Engineer: The target is an Ig-like domain-containing protein from Sauria, possibly a single domain of it: MGACRAGVVEVQRSVTAVLGQDVVLPCRYRAQEQEHVVQVTWLKRGPAGSSAEVAVLNREHGEHVQEPYAGRVMRREGGPLEDGAIVLRNAVQGDEGDYECHLITFPMGSFEGRLTLKVLGECRGRG

The starting binder is a nanobody of 113 residues: QVQLVESGGGLVQPGRSLRLSCAASGYPHNPAILAWYRQAPGKQRELVASISSSGIAVYADSVKGRFTISRDNGKNTVYLQMNSLKPEDTAVYYCNVLSDSYWGQGTQVTVSS

In silico complex, binder last:
Amino acid sequence: MGACRAGVVEVQRSVTAVLGQDVVLPCRYRAQEQEHVVQVTWLKRGPAGSSAEVAVLNREHGEHVQEPYAGRVMRREGGPLEDGAIVLRNAVQGDEGDYECHLITFPMGSFEGRLTLKVLGECRGRG
Amino acid sequence: QVQLVESGGGLVQPGRSLRLSCAASGYPHNPAILAWYRQAPGKQRELVASISSSGIAVYADSVKGRFTISRDNGKNTVYLQMNSLKPEDTAVYYCNVLSDSYWGQGTQVTVSS
């Protein structure tokens, strides 16, 4: 229900991180001709249906990362926001949960992708 | 229960201004992304503007420079200041929590010469 729009958001439904290591949260939008992404907003779902902003990647205003993630979140690659993937550095147990990337395009459109982040392991010598 | 109540619509002449308000209730926390959409007769609903909880706004090209979205996180209220209105802005305006499927009843804006 919902893939009847221009472009398609490509995300992995499940991503696994190892405690203490970096993990990529993918979010890629296949834009149609003359369409472009102007903003990607990453949210983490919380209890009781709450949502917390992780980061806003805005073409005009740059990247804005919220306090719990400051210094830990960055774009995976520079360039166009059609690749809205972020890197979450030094994963902790509290990072586990459901994430959403919300994309806003021009011509105006709004799209979303969802993934679940699992955090595995305790401190291991190789991590 | 979650409720979205839009207000502030009306009939105005081109070039005039209106300010829309939307009160969101029943949410346990400030919604992360609040947005205004509009739907003109015979057209699909389109995103007009959005604002994140940190205040980062995006606007459709057709309204950029004329409309301003803002929010009061303390009241879970989102506003749309609409200046320099044009007949093509005529539509029912809806507020929405972007990550949610809840919609209000909408408020009619009619810009008529």
């Amino acid at each position: 229900m919902g893939a009847c729009r221009a472009g398609v958001v490509e995300v992995q439904r499940s991503v696994t991180a190892v405690l203490g290591q970096d993990v990529v949260l993918p979010c890629r939008y296949r834009a149609q001709e003359q369409e472009h992404v102007v903003q990607v907003t990453w949210l983490k779902r919380g209890p009781a249906g709450s949502s917390a902003e992780v980061a806003v990647l805005n073409r005009e205003h740059g990247e804005h990362v919220q306090e719990p993630y400051a210094g830990r979140v960055m774009r995976r690659e520079g360039g166009p926001l059609e690749d809205g993937a972020i890197v979450l550095r030094n994963a902790v147990q509290g990072d586990e949960g459901d994430y959403e990337c919300h994309l806003i395009t021009f011509p105006m459109g709004s799209f979303e992708g969802r993934l679940t982040l699992k955090v595995l392991g305790e401190c291991r010598g190789r991590g | 229960q979650v409720q979205l109540v839009e207000s502030g619509g009306g009939l105005v002449q081109p070039g005039r201004s209106l300010r829309l308000s939307c009160a969101a209730s029943g949410y346990p926390h400030n919604p992360a992304i609040l947005a205004w959409y509009r739907q003109a007769p015979g057209k699909q609903r389109e995103l007009v503007a959005s604002i994140s909880s940190s205040g980062i706004a995006v606007y459709a090209d057709s309204v950029k420079g004329r409309f301003t979205i803002s929010r009061d996180n303390g009241k879970n209220t989102v506003y749309l200041q609409m200046n320099s209105l044009k007949p093509e802005d005529t539509a029912v305006y809806y507020c929405n929590v972007l990550s949610d499927s809840y919609w209000g009843q909408g408020t009619q804006v009619t810009v008529s010469s």

Where do they meet?

Analyst: Largely on the target's strands. Binder Ser52, Ser53 and Ser54 in CDR2 hydrogen-bond to target Glu53, CDR1 rests around target Leu43, and the framework reaches target Met108 in a loop. Numbering runs sequentially along each chain, without an antibody scheme. All structures and outcomes here come from computational prediction, with nothing measured in the lab.

Engineer: What does p.Val58Leu do to the binder in the first round?

Analyst: Val58 in CDR2 lies against target Gln39, Ile104 and Phe106. The mutation ranks lower than the start, which remains the running best. Leucine keeps those contacts and adds target Val38, but binder Ile56 loses target Asn58. The longer side chain may disturb neighbouring packing.

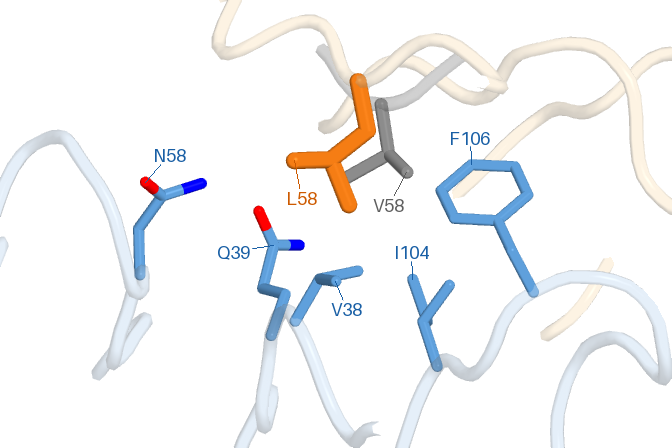
The p.Val58Leu site, with the old side chain gray, the new one orange, and target residues including Gln39, Ile104 and Phe106 blue. Dashes in these pictures mark polar contacts in a single prediction; a bond that most other predictions lack is treated as absent in the text.

Engineer: And p.Pro28Met, in CDR1?

Analyst: The proline only grazes target Ala48. The ranking is essentially unchanged, so proline stays. Methionine finds no lasting partner, suggesting that this position lies at the margin of the interface.

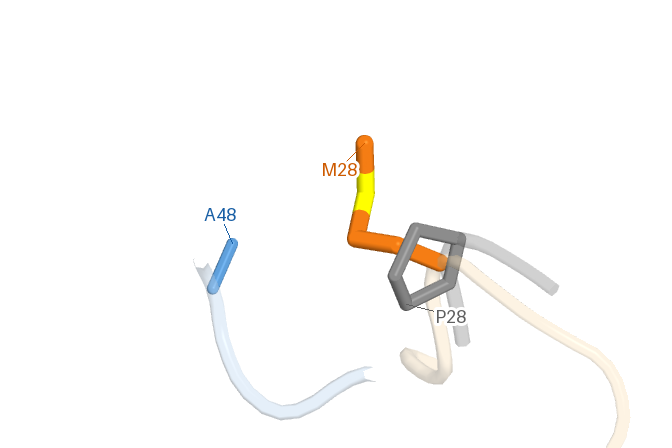
Mutation p.Pro28Met beside target Ala48.

Engineer: What about p.Ser54Thr?

Analyst: Binder Ser54 hydrogen-bonds to target Glu53. Threonine ranks level with the running best and is not kept. It preserves the bond and leans on target Glu53 and Gln66, while binder Val58 trades target Ile104 for Val38. The retained hydroxyl probably does the same job as before.

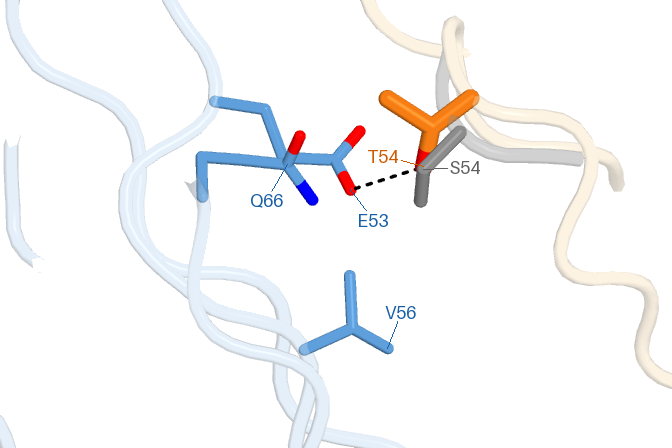
Mutation p.Ser54Thr with target Glu53, Val56 and Gln66.

Engineer: How does p.Ser54Tyr compare?

Analyst: It replaces the same serine bonded to target Glu53, and it underperforms badly in silico. The ring lies against target His64 and Gln66, and binder positions 52 and 54 both lose their bonds to Glu53. Some CDR1 packing goes too. Tyrosine likely holds its hydroxyl too far out to serve that carboxylate.

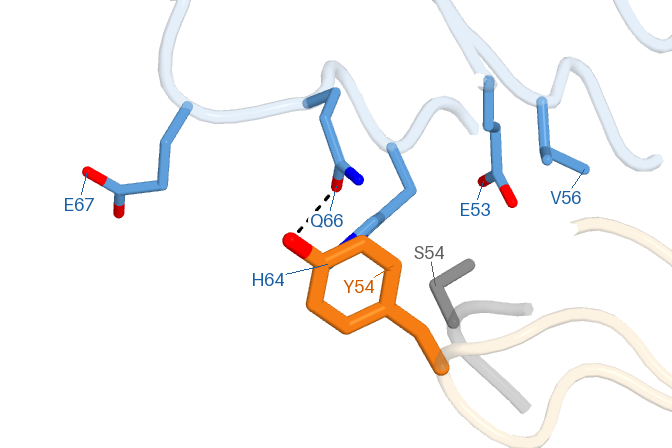
Mutation p.Ser54Tyr with target Glu53, His64 and Gln66.

Engineer: What happens next door with p.Ser53His?

Analyst: Binder Ser53 bonds to target Glu53 through both backbone and side chain. The modelled interface holds steady, and the running best stands. Histidine retains only the backbone bond, so the side-chain bond appears dispensable.

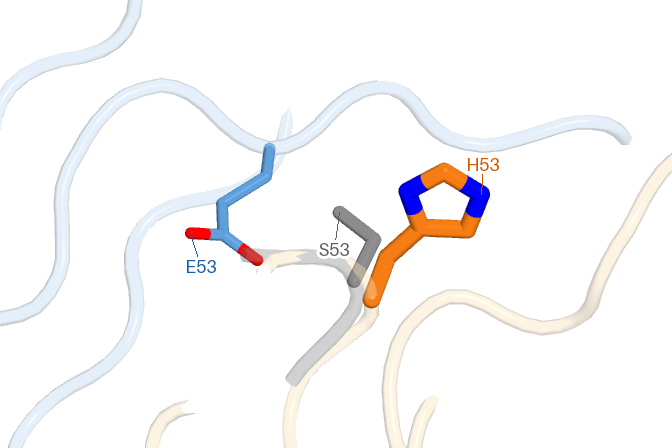
Mutation p.Ser53His beside target Glu53.

Engineer: And a positive charge there, p.Ser53Lys?

Analyst: This again removes a hydroxyl bonded to target Glu53. It ranks about the same and is set aside. Lysine keeps the backbone bond and adds one to the backbone of target Ser51, while binder Ser52 loses its bond to Glu53. No salt bridge appears, and the gain may simply offset the losses.

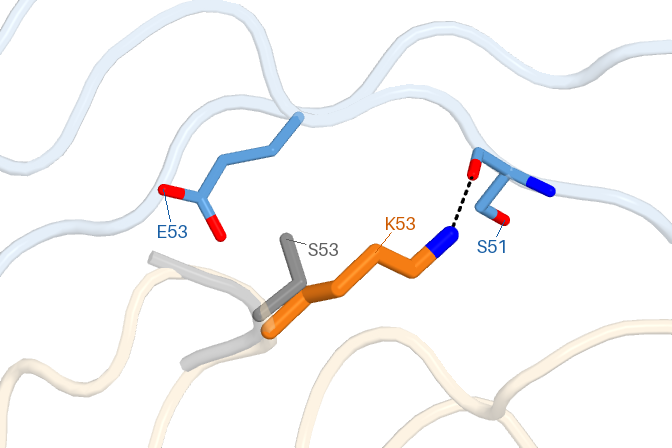
Mutation p.Ser53Lys with target Ser51 and Glu53.

Engineer: What does p.Ser52Arg give?

Analyst: Binder Ser52 is another hydrogen-bond partner of target Glu53. Arginine ranks far lower. The prediction cannot place this binder reliably, so there are no new contacts to interpret. Arginine may be too large for the space, despite its complementary charge.

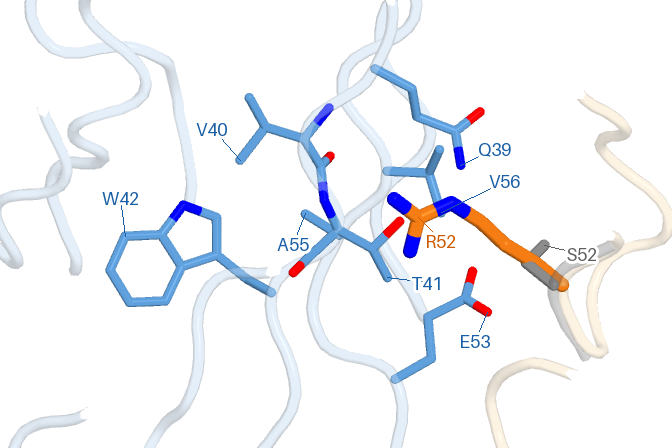
Mutation p.Ser52Arg laid onto the earlier design's pose, with target Gln39, Thr41, Glu53 and Val56.

Engineer: And p.Ser52Asn?

Analyst: With the same serine link to target Glu53 replaced, the modelled interface deteriorates. Asparagine itself touches and bonds to Glu53, but binder Ser53 loses its backbone bond to that residue and binder Ser54 loses its bond too. Binder Ile56 also parts from target Asn58. Accommodating the amide seems to unsettle the loop.

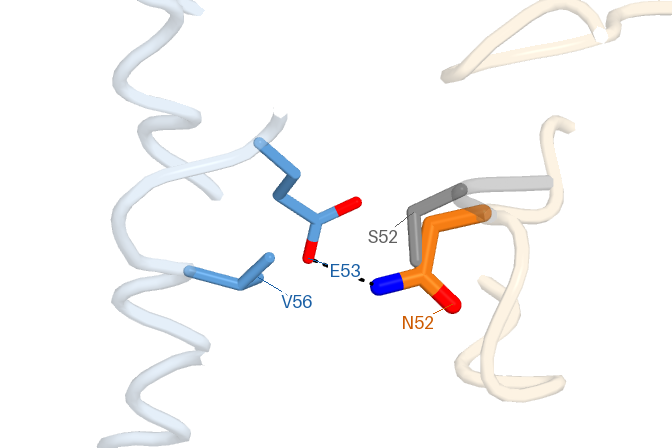
Mutation p.Ser52Asn with target Glu53 and Val56.

Engineer: How about the same swap one position along, p.Ser53Asn?

Analyst: This serine has the backbone and side-chain bonds to target Glu53. The ranking hardly moves, and serine stays. Asparagine only brushes Glu53, and the contacts do not explain why losing those bonds costs so little.

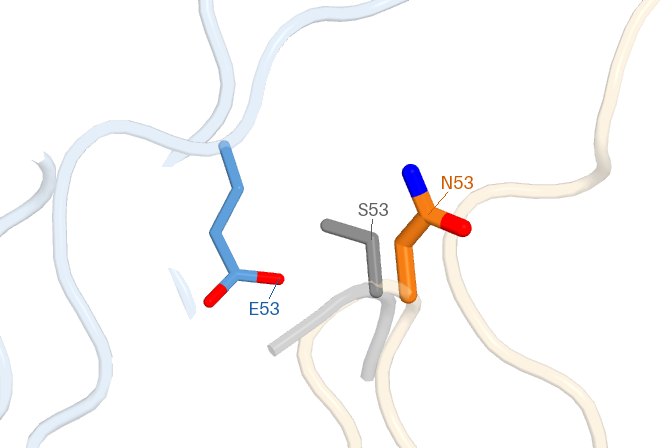
Mutation p.Ser53Asn beside target Glu53.

Engineer: Back in CDR1, what about p.His29Tyr?

Analyst: The histidine rests on target Ser50. Tyrosine performs on a par in silico and is not carried forward. It touches target Gly49 and Ser50 and hydrogen-bonds to the Gly49 backbone. Extra contact in this area apparently adds little.

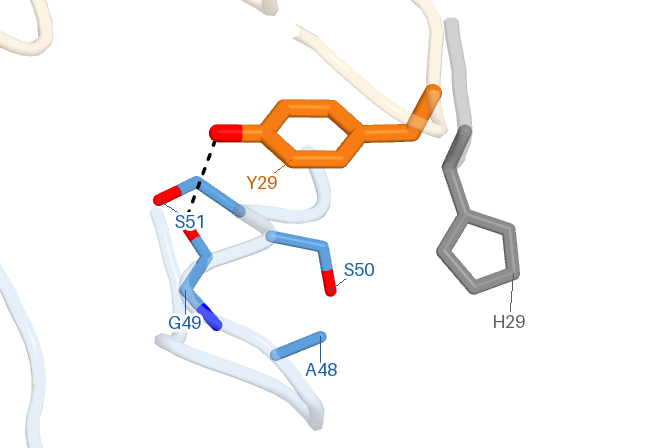
Mutation p.His29Tyr with target Gly49 and Ser50.

Engineer: And p.Ile33Tyr?

Analyst: Ile33 in CDR1 sits against target Thr41, Leu43 and His102. The modelled interface deteriorates sharply. Tyrosine has no stable contact, and the binder shifts, gaining framework contacts but losing others in CDR1, along with the bond from binder Ser52 to target Glu53. A rigid, bulky ring probably cannot fit against these strands.

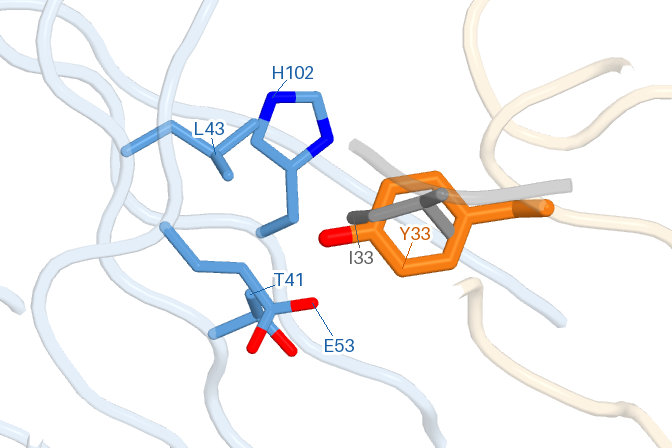
Mutation p.Ile33Tyr with target Thr41, Leu43 and His102.

Engineer: What does p.Val58Pro do?

Analyst: The running best is still the start, with valine against target Gln39, Ile104 and Phe106. Proline outperforms it in silico and is carried forward. It touches target Val38, Gln39 and Phe106. In the binder's framework, Tyr37 now meets target Gly109, and Leu47 forms a backbone-to-backbone hydrogen bond with target Pro107. Unlike leucine, the compact ring may let the framework settle against that target loop.

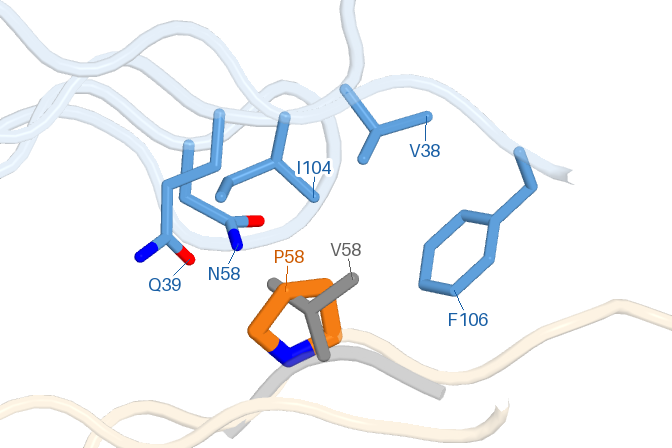
Mutation p.Val58Pro with target Val38, Gln39, Ile104 and Phe106.

Engineer: With Pro58 in the binder, how does p.Ser52Thr fare?

Analyst: The serine still hydrogen-bonds to target Glu53. Threonine ranks higher, so the running best now carries both mutations. It gives up that bond and lies against target Val56. Its added methyl plausibly suits this nonpolar neighbour, without the longer reach of asparagine or arginine.

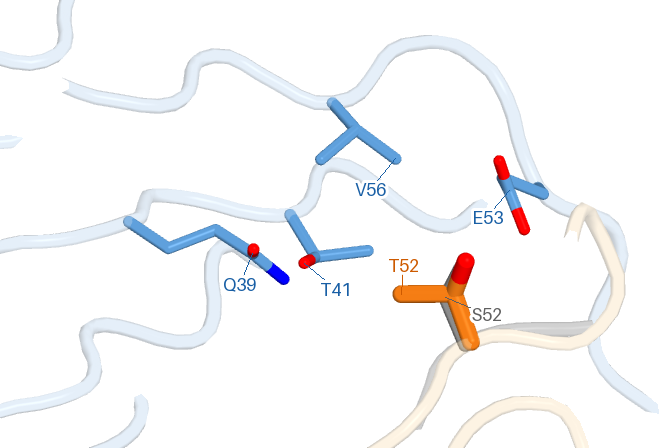
Mutation p.Ser52Thr with target Thr41, Glu53 and Val56.

Engineer: What about p.Ser99Gly, in CDR3?

Analyst: The serine makes only faint contact with target Leu43, Glu100 and His102. This round leaves the ranking about level, and the running best stands. Glycine skims target Glu112, and binder Pro28 replaces His29 against target Ser50. The serine side chain presumably contributes little.

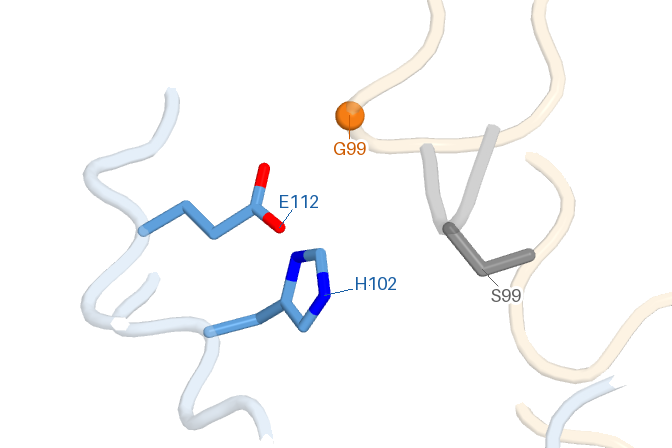
Mutation p.Ser99Gly with target His102 and Glu112, the old binder laid onto the new pose.

Engineer: And p.Ile33Met?

Analyst: In the running best, the isoleucine contacts target Thr41 and His102. Methionine ranks about equally and is not adopted. It keeps both partners and adds target Ile104. A flexible nonpolar chain seems able to adapt where tyrosine cannot.

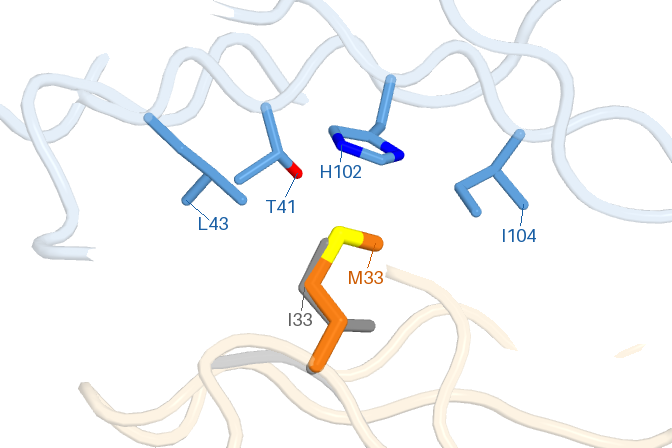
Mutation p.Ile33Met with target Thr41, His102 and Ile104.

Engineer: What comes of p.Ser53Trp?

Analyst: The serine still makes its backbone and side-chain bonds to target Glu53. The modelled interface neither improves nor deteriorates appreciably, so serine remains. Tryptophan preserves the backbone bond, though binder Glu46 loses touch with target Pro107. Tolerance of such bulk suggests that this side chain can point into open space.

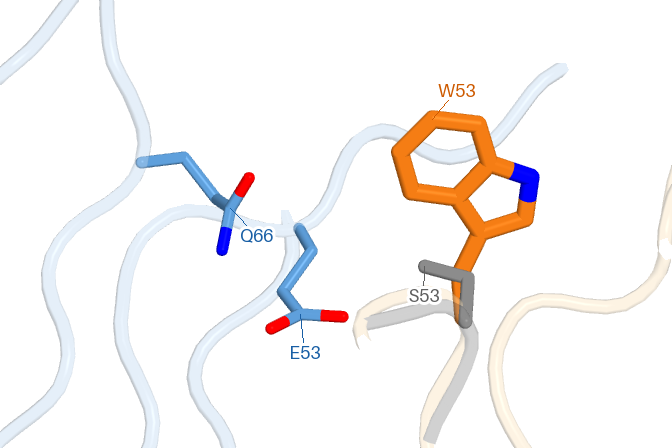
Mutation p.Ser53Trp with target Glu53 and Gln66.

Engineer: How about p.Tyr59Leu?

Analyst: Tyr59 in CDR2 just reaches target Phe106. The variant matches the running best in silico without replacing it. Leucine makes the same glancing contact, so the aromatic ring probably matters little to the interface.

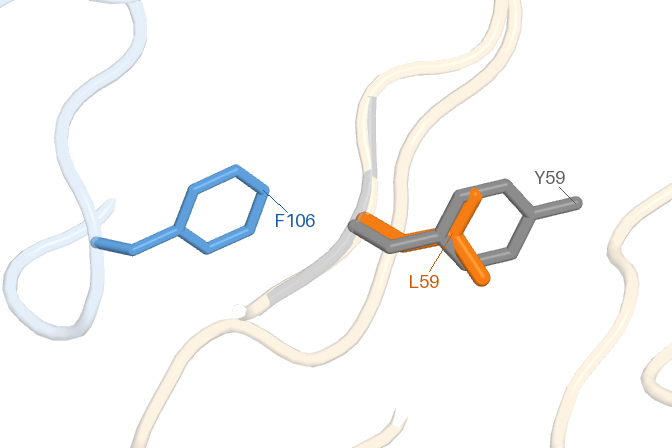
Mutation p.Tyr59Leu beside target Phe106.

Engineer: And p.Pro58His?

Analyst: In the running best, the proline lies against target Gln39 and Phe106. Histidine ranks much lower and is dropped. It contacts target Val38 instead, while binder Glu46 loses target Pro107 and binder Leu47 loses target Phe106 and Gly109. As with leucine, size is a likely cause, here apparently easing the framework away from the target loop.

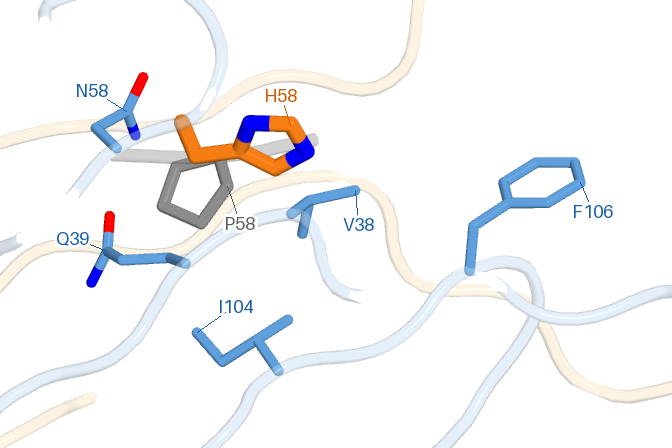
Mutation p.Pro58His with target Val38, Gln39 and Phe106.

Engineer: Which design is the best overall?

Analyst: The one carrying p.Ser52Thr and p.Val58Pro: QVQLVESGGGLVQPGRSLRLSCAASGYPHNPAILAWYRQAPGKQRELVASITSSGIAPYADSVKGRFTISRDNGKNTVYLQMNSLKPEDTAVYYCNVLSDSYWGQGTQVTVSS

It ranks far higher than the start, and its interface is predicted with confidence.

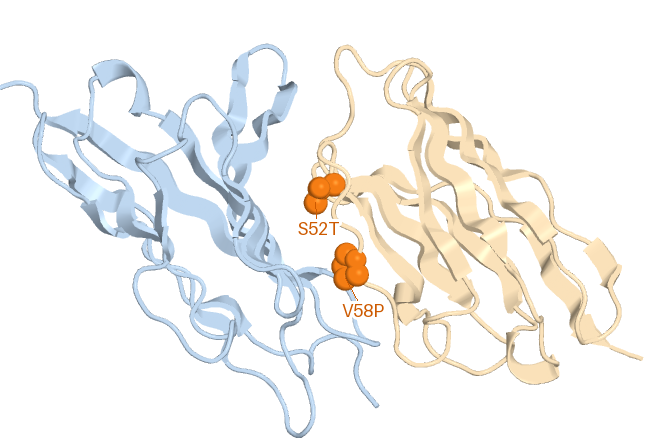
The whole final complex, with the target pale blue, the binder pale orange, and the side chains from p.Ser52Thr and p.Val58Pro as orange spheres.

Engineer: So what does this target want from a binder?

Analyst: The predictions favor compact side chains at the sensitive CDR2 positions: threonine at 52 against target Val56, proline at 58 against target Gln39 and Phe106, and serine or threonine at 54 to bond with target Glu53. In CDR1, they favor isoleucine or methionine at 33, over target Thr41 and His102.

In the best model, binder Ile56 also covers target Val56, Asn58 and His64. Binder Tyr37, Glu46, Leu47 and Ala60 line the target stretch from Ile104 to Ser110, and binder Lys64 forms a salt bridge with target Glu60, though no round varies these positions.

Binder positions 28, 29, 53, 59 and 99 accept the substitutions tried without clear gain, so an added contact alone is a poor guide. For predicted binding, the thing to avoid is extra bulk at the sensitive binder positions: tyrosine at 33 or 54, arginine or asparagine at 52, and leucine or histidine at 58.